Q: The target is a YhcH/YjgK/YiaL family protein from Synergistota.

Target sequence: MIYDTIDNFIKELPKFLPRAAELSAFLAAAREKSFDELEGADFSPLDLRFGEYDTKPAEEIPFEAHKRYWDLQIVVEGEELIGYAPLESLSPKTPYDEENDVAFYEGEGQELKLARGLAILLAPWEGHRPGTSAGKTPRHVRKIVVKLPWRP

Starting minibinder: GKASFFRAPEVVVKDSGNGGLISITDIFIRVPSSVDVDKLVSKFKKKFKVLKAWQQPLDDDDDDFVLIELRVDASSLSDDDDDIRAILAEV

A model of the two together, with the target as the first chain:
């Protein structure tokens, strides 16, 4: 897991990941462009998942993990908390869903802030709980998740 | 050599074994595919408290390199990267 600024990610991190050239171009654009401008641009062959939602209290959202992809999660507008835990510190809640590449877990983790200029890289089998807020008021969030192939 | 690395910022997590808090950092290492990865990882394990290690090819277009990811107890690392660079200079 790497939690850092986009500025620090751009410096060296893409060369350690699949699609290094495309990822570098996307991260450079993500520093400067709006969510709508990024959604309208072409970063092929990157697998970009554009999402928009209101945050929920942490007690309403389980931890999750994946098997087939890294997640690079970037909040472009608004802010959320993402809980992080090593998967071995969590208790299984659901079996692995092969179709959606996800399993859910229960437990506790460290709360990390995602907002413009911040990013988190999550390997498969790292527990994370996205889309929460510390307060009672929902926050509107526009987020991009880059799915990068993981090869055991 | 042609080795490079990225040392992530530390994060505090709950240790699954005893429920206490530990500080971890992940080190991403990019080495030529000719490098003996198991031997390299063993050198890191002798110097640092390595909790987990993974390896993989980067992608189909980069046959010359391998990614190594090390999860390290951050208390076993110094503030600078000199020990990491010294190990990688041997490859």
């Amino acid at each position: 897991m790497i939690y850092d600024t986009i500025d620090n990610f751009i410096k060296e991190l893409p060369k350690f990941l699949p699609r290094a050239a495309e990822l570098s171009a996307f991260l450079a654009a993500a520093r400067e462009k709006s969510f709508d401008e990024l959604e309208g641009a072409d970063f092929s062959p990157l697998d970009l998942r554009f999402g928009e939602y209101d945050t929920k209290p942490a007690e309403e959202i389980p931890f999750e993990a994946h098997k087939r992809y890294w997640d690079l999660q970037i909040v472009v507008e608004g802010e959320e908390l993402i809980g992080y835990a090593p998967l071995e510190s969590l208790s299984p809640k659901t079996p692995y869903d092969e179709e959606n590449d996800v399993a859910f877990y229960e437990g506790e983790g460290q709360e990390l802030k995602l907002a413009r200029g911040l990013a988190i890289l999550l390997a498969p089998w790292e527990g994370h709980r996205p889309g929460t807020s510390a307060g009672k008021t929902p926050r509107h969030v526009r987020k991009i998740v880059v799915k990068l192939p993981w090869r055991p | 050599g042609k080795a490079s690395f990225f040392r992530a910022p530390e994060v505090v997590v709950k240790d699954s074994g005893n429920g206490g808090l530990i500080s971890i950092t992940d080190i991403f290492i990019r080495v030529p595919s000719s490098v003996d990865v198991d031997k390299l990882v063993s050198k890191f394990k002798k110097k640092f408290k390595v909790l987990k290690a993974w390896q993989q090819p980067l992608d189909d277009d980069d046959d010359d390199f391998v990614l190594i990811e090390l999860r390290v107890d951050a208390s076993s690392l110094s503030d600078d990267d000199d020990d990491i660079r010294a190990i990688l200079a041997e490859v």

A: All structures and binding effects here come from computation, not measurement.

Q: In what direction, if any, would V12T move predicted binding?

A: It stays about level, so the parent sequence is unchanged. The binder's Val12 makes a backbone hydrogen bond to the target's Gln110, which threonine only grazes. Meanwhile, binder Trp54 gains contact with target Trp125, perhaps compensating.

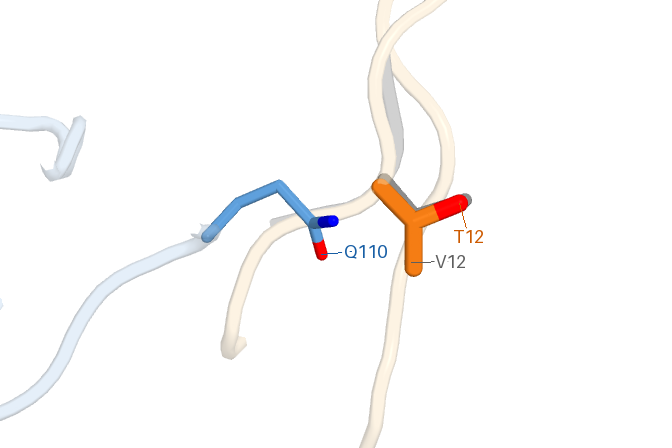
V12T beside target Gln110, with the old side chain gray, the new one orange and target residues blue. Here and below, any dashes link polar atoms that lie close in one sampled model; the text follows the consensus of the predictions, so the two can differ.

Q: Judge the Q56A design: does predicted binding drop?

A: Yes, it drops. The binder's Gln56 rests against target Trp70 and Trp150 and hydrogen-bonds to the backbone of Arg151. Alanine lacks that reach and polar tip, a likely cause, though its placement is uncertain.

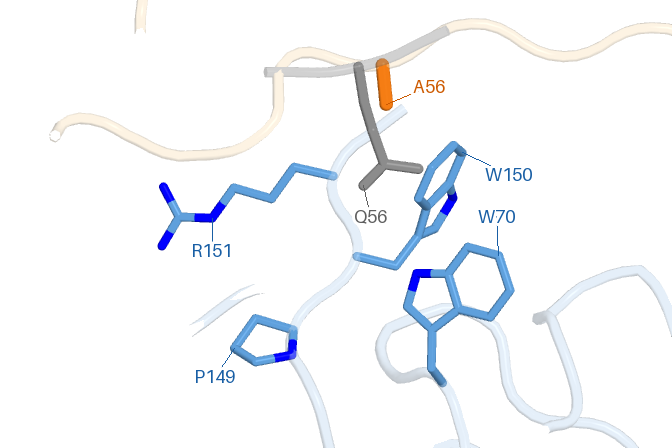
Q56A with target Trp70, Pro149, Trp150 and Arg151.

Q: True or false: S4W weakens predicted binding.

A: True, and greatly. Ser4, on the binder's first strand, just brushes target Lys15 and Phe16. Tryptophan may be too bulky there, but the design has no reliable binding pose to confirm it.

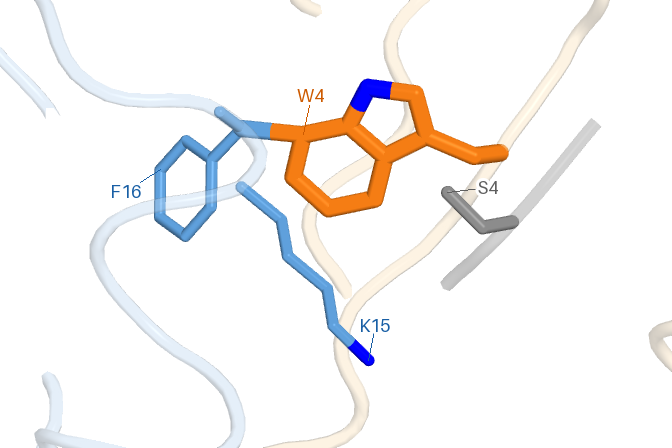
S4W with target Lys15 and Phe16.

Q: Which way is A8F expected to move binding?

A: Sharply downward. Ala8 sits in a binder loop against target Ile2. The phenylalanine design cannot be placed with confidence, so crowding by the ring is only an inference.

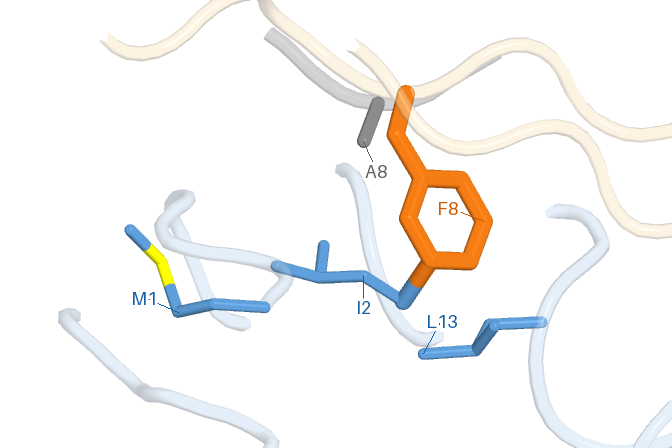
A8F with target Met1, Ile2 and Leu13.

Q: Does modelled binding drop with R30W?

A: Yes, it drops. Arg30, on the binder's third strand, lies against target Lys15 and Phe16 and hydrogen-bonds to the Lys15 backbone. A rigid ring probably cannot do both jobs, although this design's pose is uncertain.

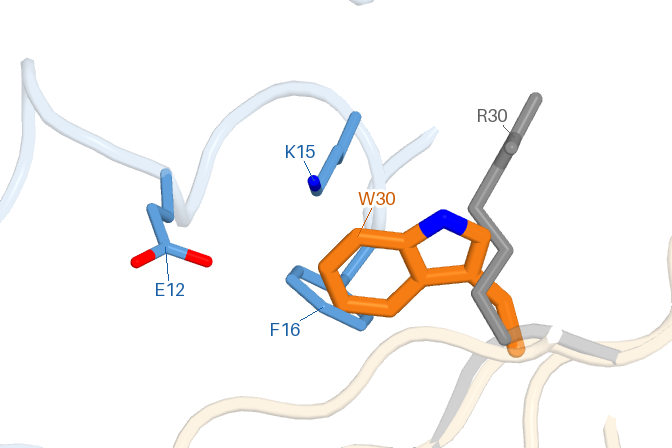
R30W laid onto the parent's pose, with target Glu12, Lys15 and Phe16.

Q: True or false: A8L makes a weaker binder in the predictions.

A: True, much weaker, and no dependable pose emerges. Leucine, like phenylalanine, is hydrophobic but larger than alanine, suggesting that space beside target Ile2 is limited.

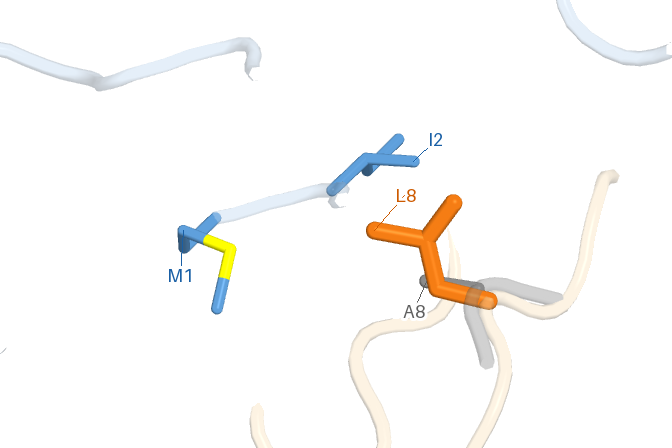
A8L laid onto the parent's pose, with target Met1 and Ile2.

Q: Where does F6Y take predicted binding?

A: Upward, and this design becomes the parent sequence. Phe6, on the binder's first strand, nestles against target Ile2, Leu13 and Phe16. Tyrosine keeps those contacts, adds Glu12 and hydrogen-bonds to Asp4. Its hydroxyl-bearing ring seems suited to a hydrophobic patch with a polar rim. Elsewhere, binder Phe28 gains target Leu13 and Trp70, while binder Gln56 shifts its packing from Trp70 to Arg151.

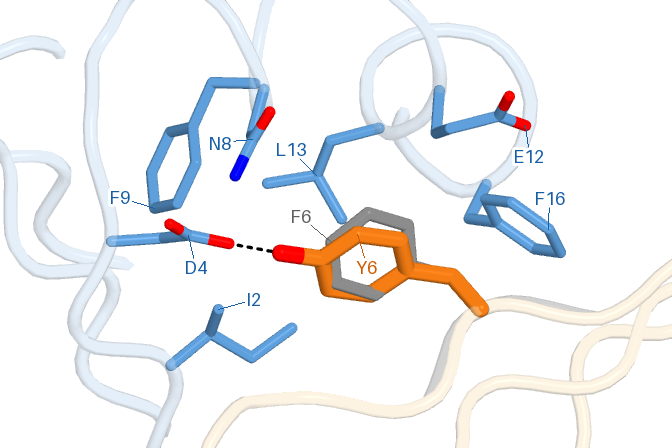
F6Y with target Ile2, Asp4, Glu12, Leu13 and Phe16.

Q: Judge K52L: is binding expected to fall?

A: Yes, it falls. Lys52, on the binder's fourth strand, forms a salt bridge with target Glu88. Uncharged leucine finds no lasting partner, so the lost charge pair is the likely cause.

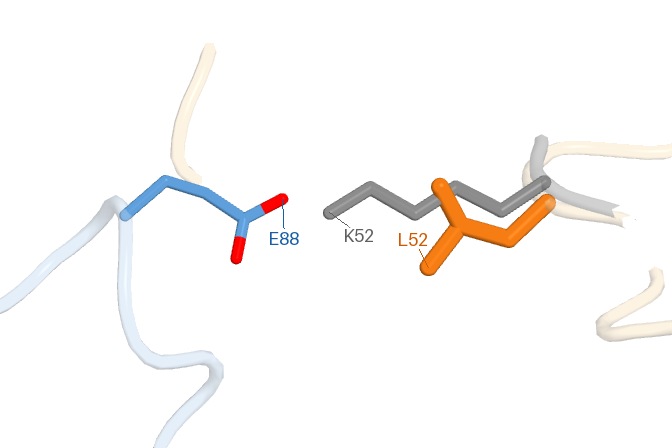
K52L with target Glu88.

Q: True or false: R30D weakens modelled binding.

A: True, severely. Aspartate is too short to copy arginine's packing on target Lys15 and Phe16, and cannot donate its hydrogen bond. The pose is unreliable, but both replacements here suggest a need for a long, flexible donor.

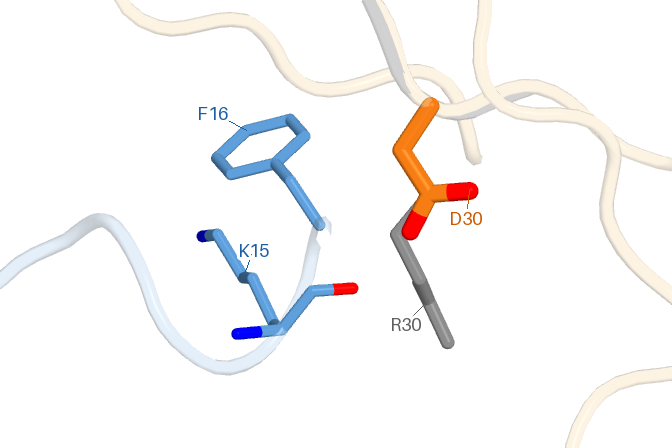
R30D laid onto the parent's pose, with target Lys15 and Phe16.

Q: In what direction would Q56L move predicted binding?

A: Far downward. Leucine touches target Trp70 but gives up glutamine's packing and backbone hydrogen bond with Arg151. Binder Pro57 picks up Trp150 and Arg151, while binder Phe28 loses Leu13. Taken with the alanine design, this suggests that the polar amide matters.

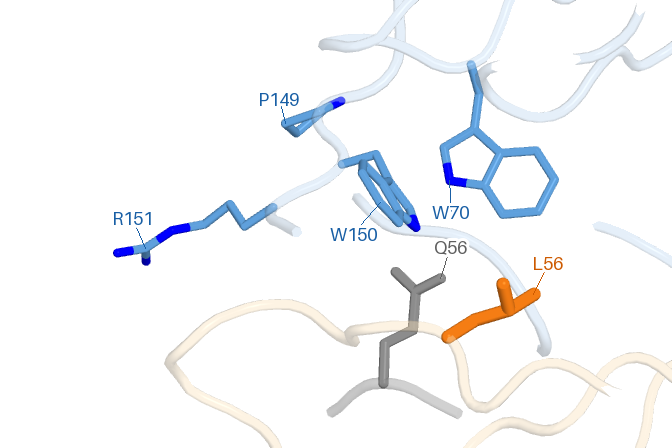
Q56L with target Trp70, Pro149, Trp150 and Arg151.

Q: Does the V13F design show a drop in computed binding?

A: Yes, it does. Val13, on the binder's second strand, contacts target Tyr84 and Pro86, whereas phenylalanine keeps only Pro86. The compact side chain apparently fits better, even though binder Gln56 gains target Trp150 and binder Asp59 forms a salt bridge with Arg151.

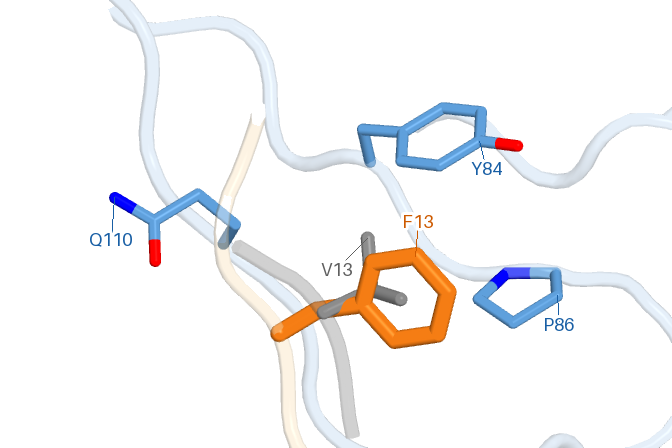
V13F with target Tyr84, Pro86 and Gln110.

Q: True or false: E69V is predicted to weaken binding.

A: False, it becomes much stronger, and this design is the new parent sequence, carrying F6Y+E69V. Glu69, on the binder's fifth strand, lies against target Trp70, and in the starting design it sat near the like-charged Glu126. Valine packs against Trp125 instead. Removing a negative charge from these aromatic and acidic surroundings plausibly explains the gain.

Other contacts shift too. Binder Val11 gains target Tyr84 and Gln110, binder Gln56 trades packing on Arg151 for a hydrogen bond to Trp70, and binder Phe28 loses Leu13.

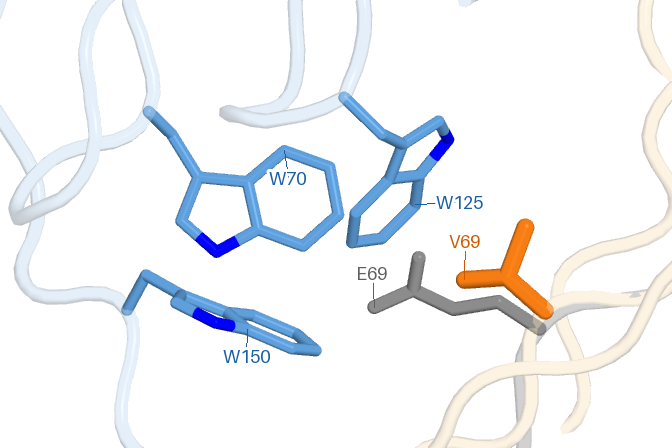
E69V with target Trp70, Trp125 and Trp150.

Q: Which way, if any, does S23A move modelled binding?

A: It stays about where it is, and the replacement is not kept. At this position on the binder's third strand, neither serine nor alanine engages the target consistently.

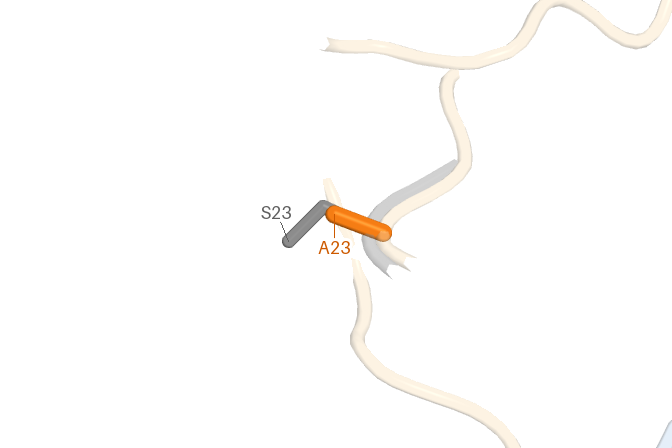
S23A, with no target residue near enough to draw.

Q: Judge F28L: does predicted binding drop?

A: Yes, steeply. Phe28, on the binder's third strand, spans target Ile2, Phe16, Trp70 and Leu121. Leucine reaches only Ile2 and Phe16, so the broad ring seems necessary to fill this hydrophobic site.

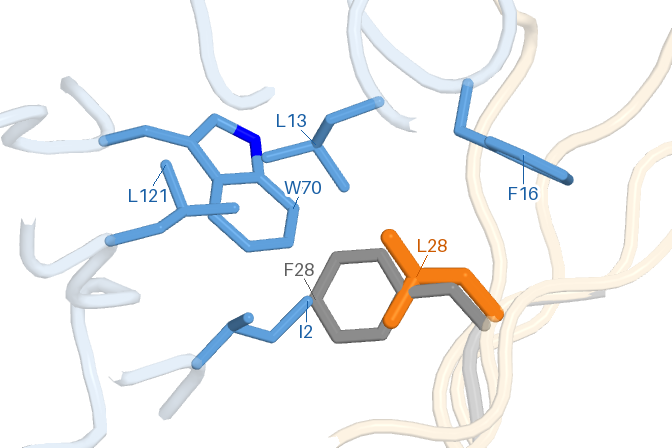
F28L with target Ile2, Leu13, Phe16, Trp70 and Leu121.

Q: True or false: D61E lowers expected binding.

A: False; it barely shifts, and the parent sequence stands. The replacement lengthens an acidic side chain in a binder loop, and neither version holds a contact with the target.

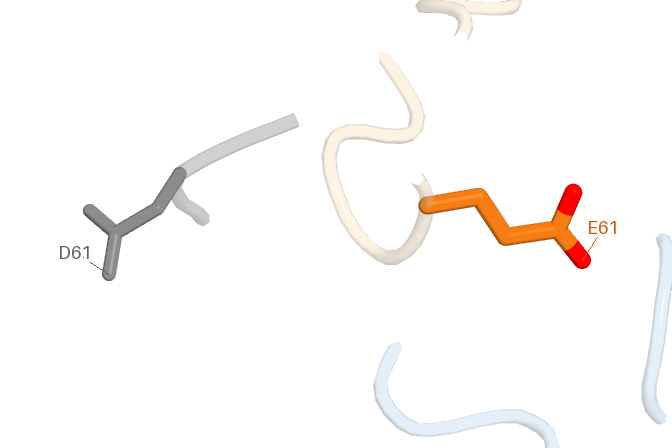
D61E, with the old binder laid onto the new pose and no target residue near enough to draw.

Q: With F6Y+E69V in place, where does A8L take predicted binding?

A: Downward. Leucine touches target Ile2 just as alanine does, but its binder neighbours suffer: Tyr6 loses its hydrogen bond to target Asp4, Pro9 leaves Asp4, and Val11 leaves Gln110. Extra bulk may be displacing the loop, which would fit the earlier replacements here.

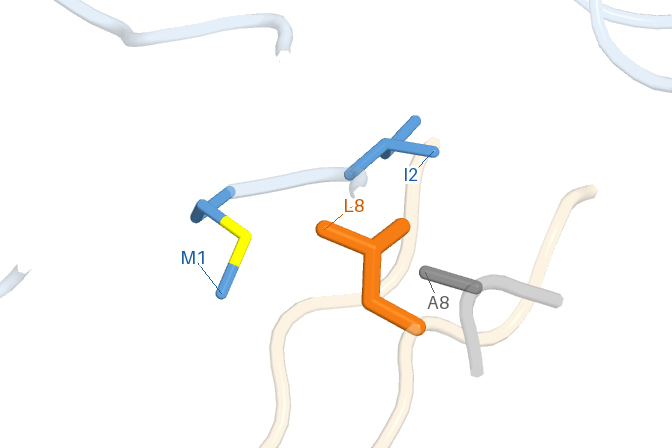
A8L with target Met1 and Ile2.

Q: Does modelled binding fall with K14H?

A: No, it holds roughly steady, and the replacement is not adopted. Lys14, on the binder's second strand, forms a salt bridge with target Glu108, while histidine only skims Glu108 and Ser89. Binder Pro9 also loses target Asp4. This salt bridge appears dispensable.

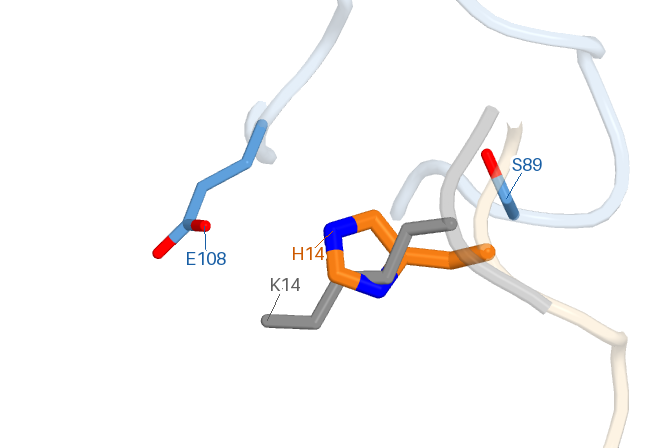
K14H with target Ser89 and Glu108.

Q: True or false: S16E makes a weaker predicted binder.

A: False; there is little change, so the parent sequence stays. Ser16, in a binder loop, lightly touches target Glu88 and Ser89. Glutamate packs against Glu88 but brings like charges together, effects that may cancel. Binder Pro9 again loses target Asp4.

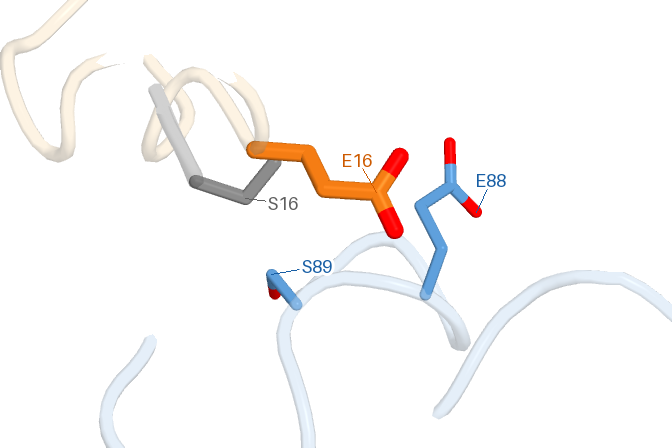
S16E with target Glu88 and Ser89.

Q: Which design comes out best overall?

A: F6Y+E69V. It is predicted to bind far better than the starting design, and its interface is modelled with confidence.

Final sequence: GKASFYRAPEVVVKDSGNGGLISITDIFIRVPSSVDVDKLVSKFKKKFKVLKAWQQPLDDDDDDFVLIVLRVDASSLSDDDDDIRAILAEV

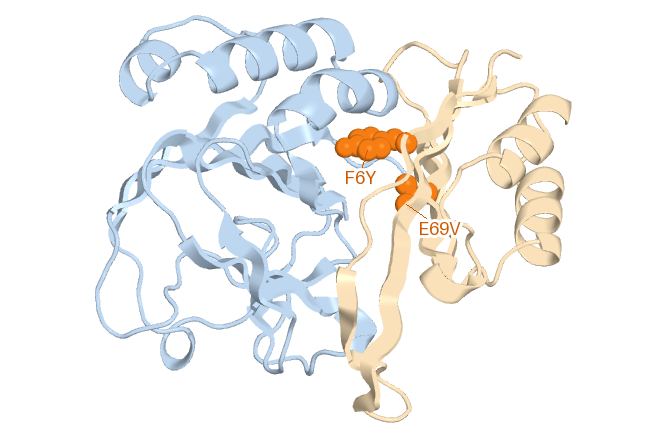
The whole final complex, with the target pale blue, the binder pale orange and the side chains that differ from the start as orange spheres.

Q: What does this target want from a binder?

A: The predictions favor aromatic rings on the target's hydrophobic surface around Ile2 and Phe16. Binder Phe28 extends to Trp70 and Leu121, and binder Tyr6 adds a hydrogen bond to Asp4. They also favor a small hydrophobic residue at binder position 69, against target Trp125, and compact ones at 8, against Ile2, and 13, against Tyr84 and Pro86.

Polar side chains appear to matter at particular sites: binder Arg30 at the target's Lys15 backbone, Gln56 beside Trp70 and Trp150, and Lys52 opposite Glu88. Binder Asp26 and Arg71 hydrogen-bond to target Met1 and Tyr84 respectively, but their importance is untested.

The predictions argue against added bulk at binder positions 4, 8 and 13, a smaller residue at 28, an acid at 69, and giving up the long polar side chains at 30, 52 and 56. Positions 12, 14, 16, 23 and 61 tolerate the replacements tried, with no clear predicted gain.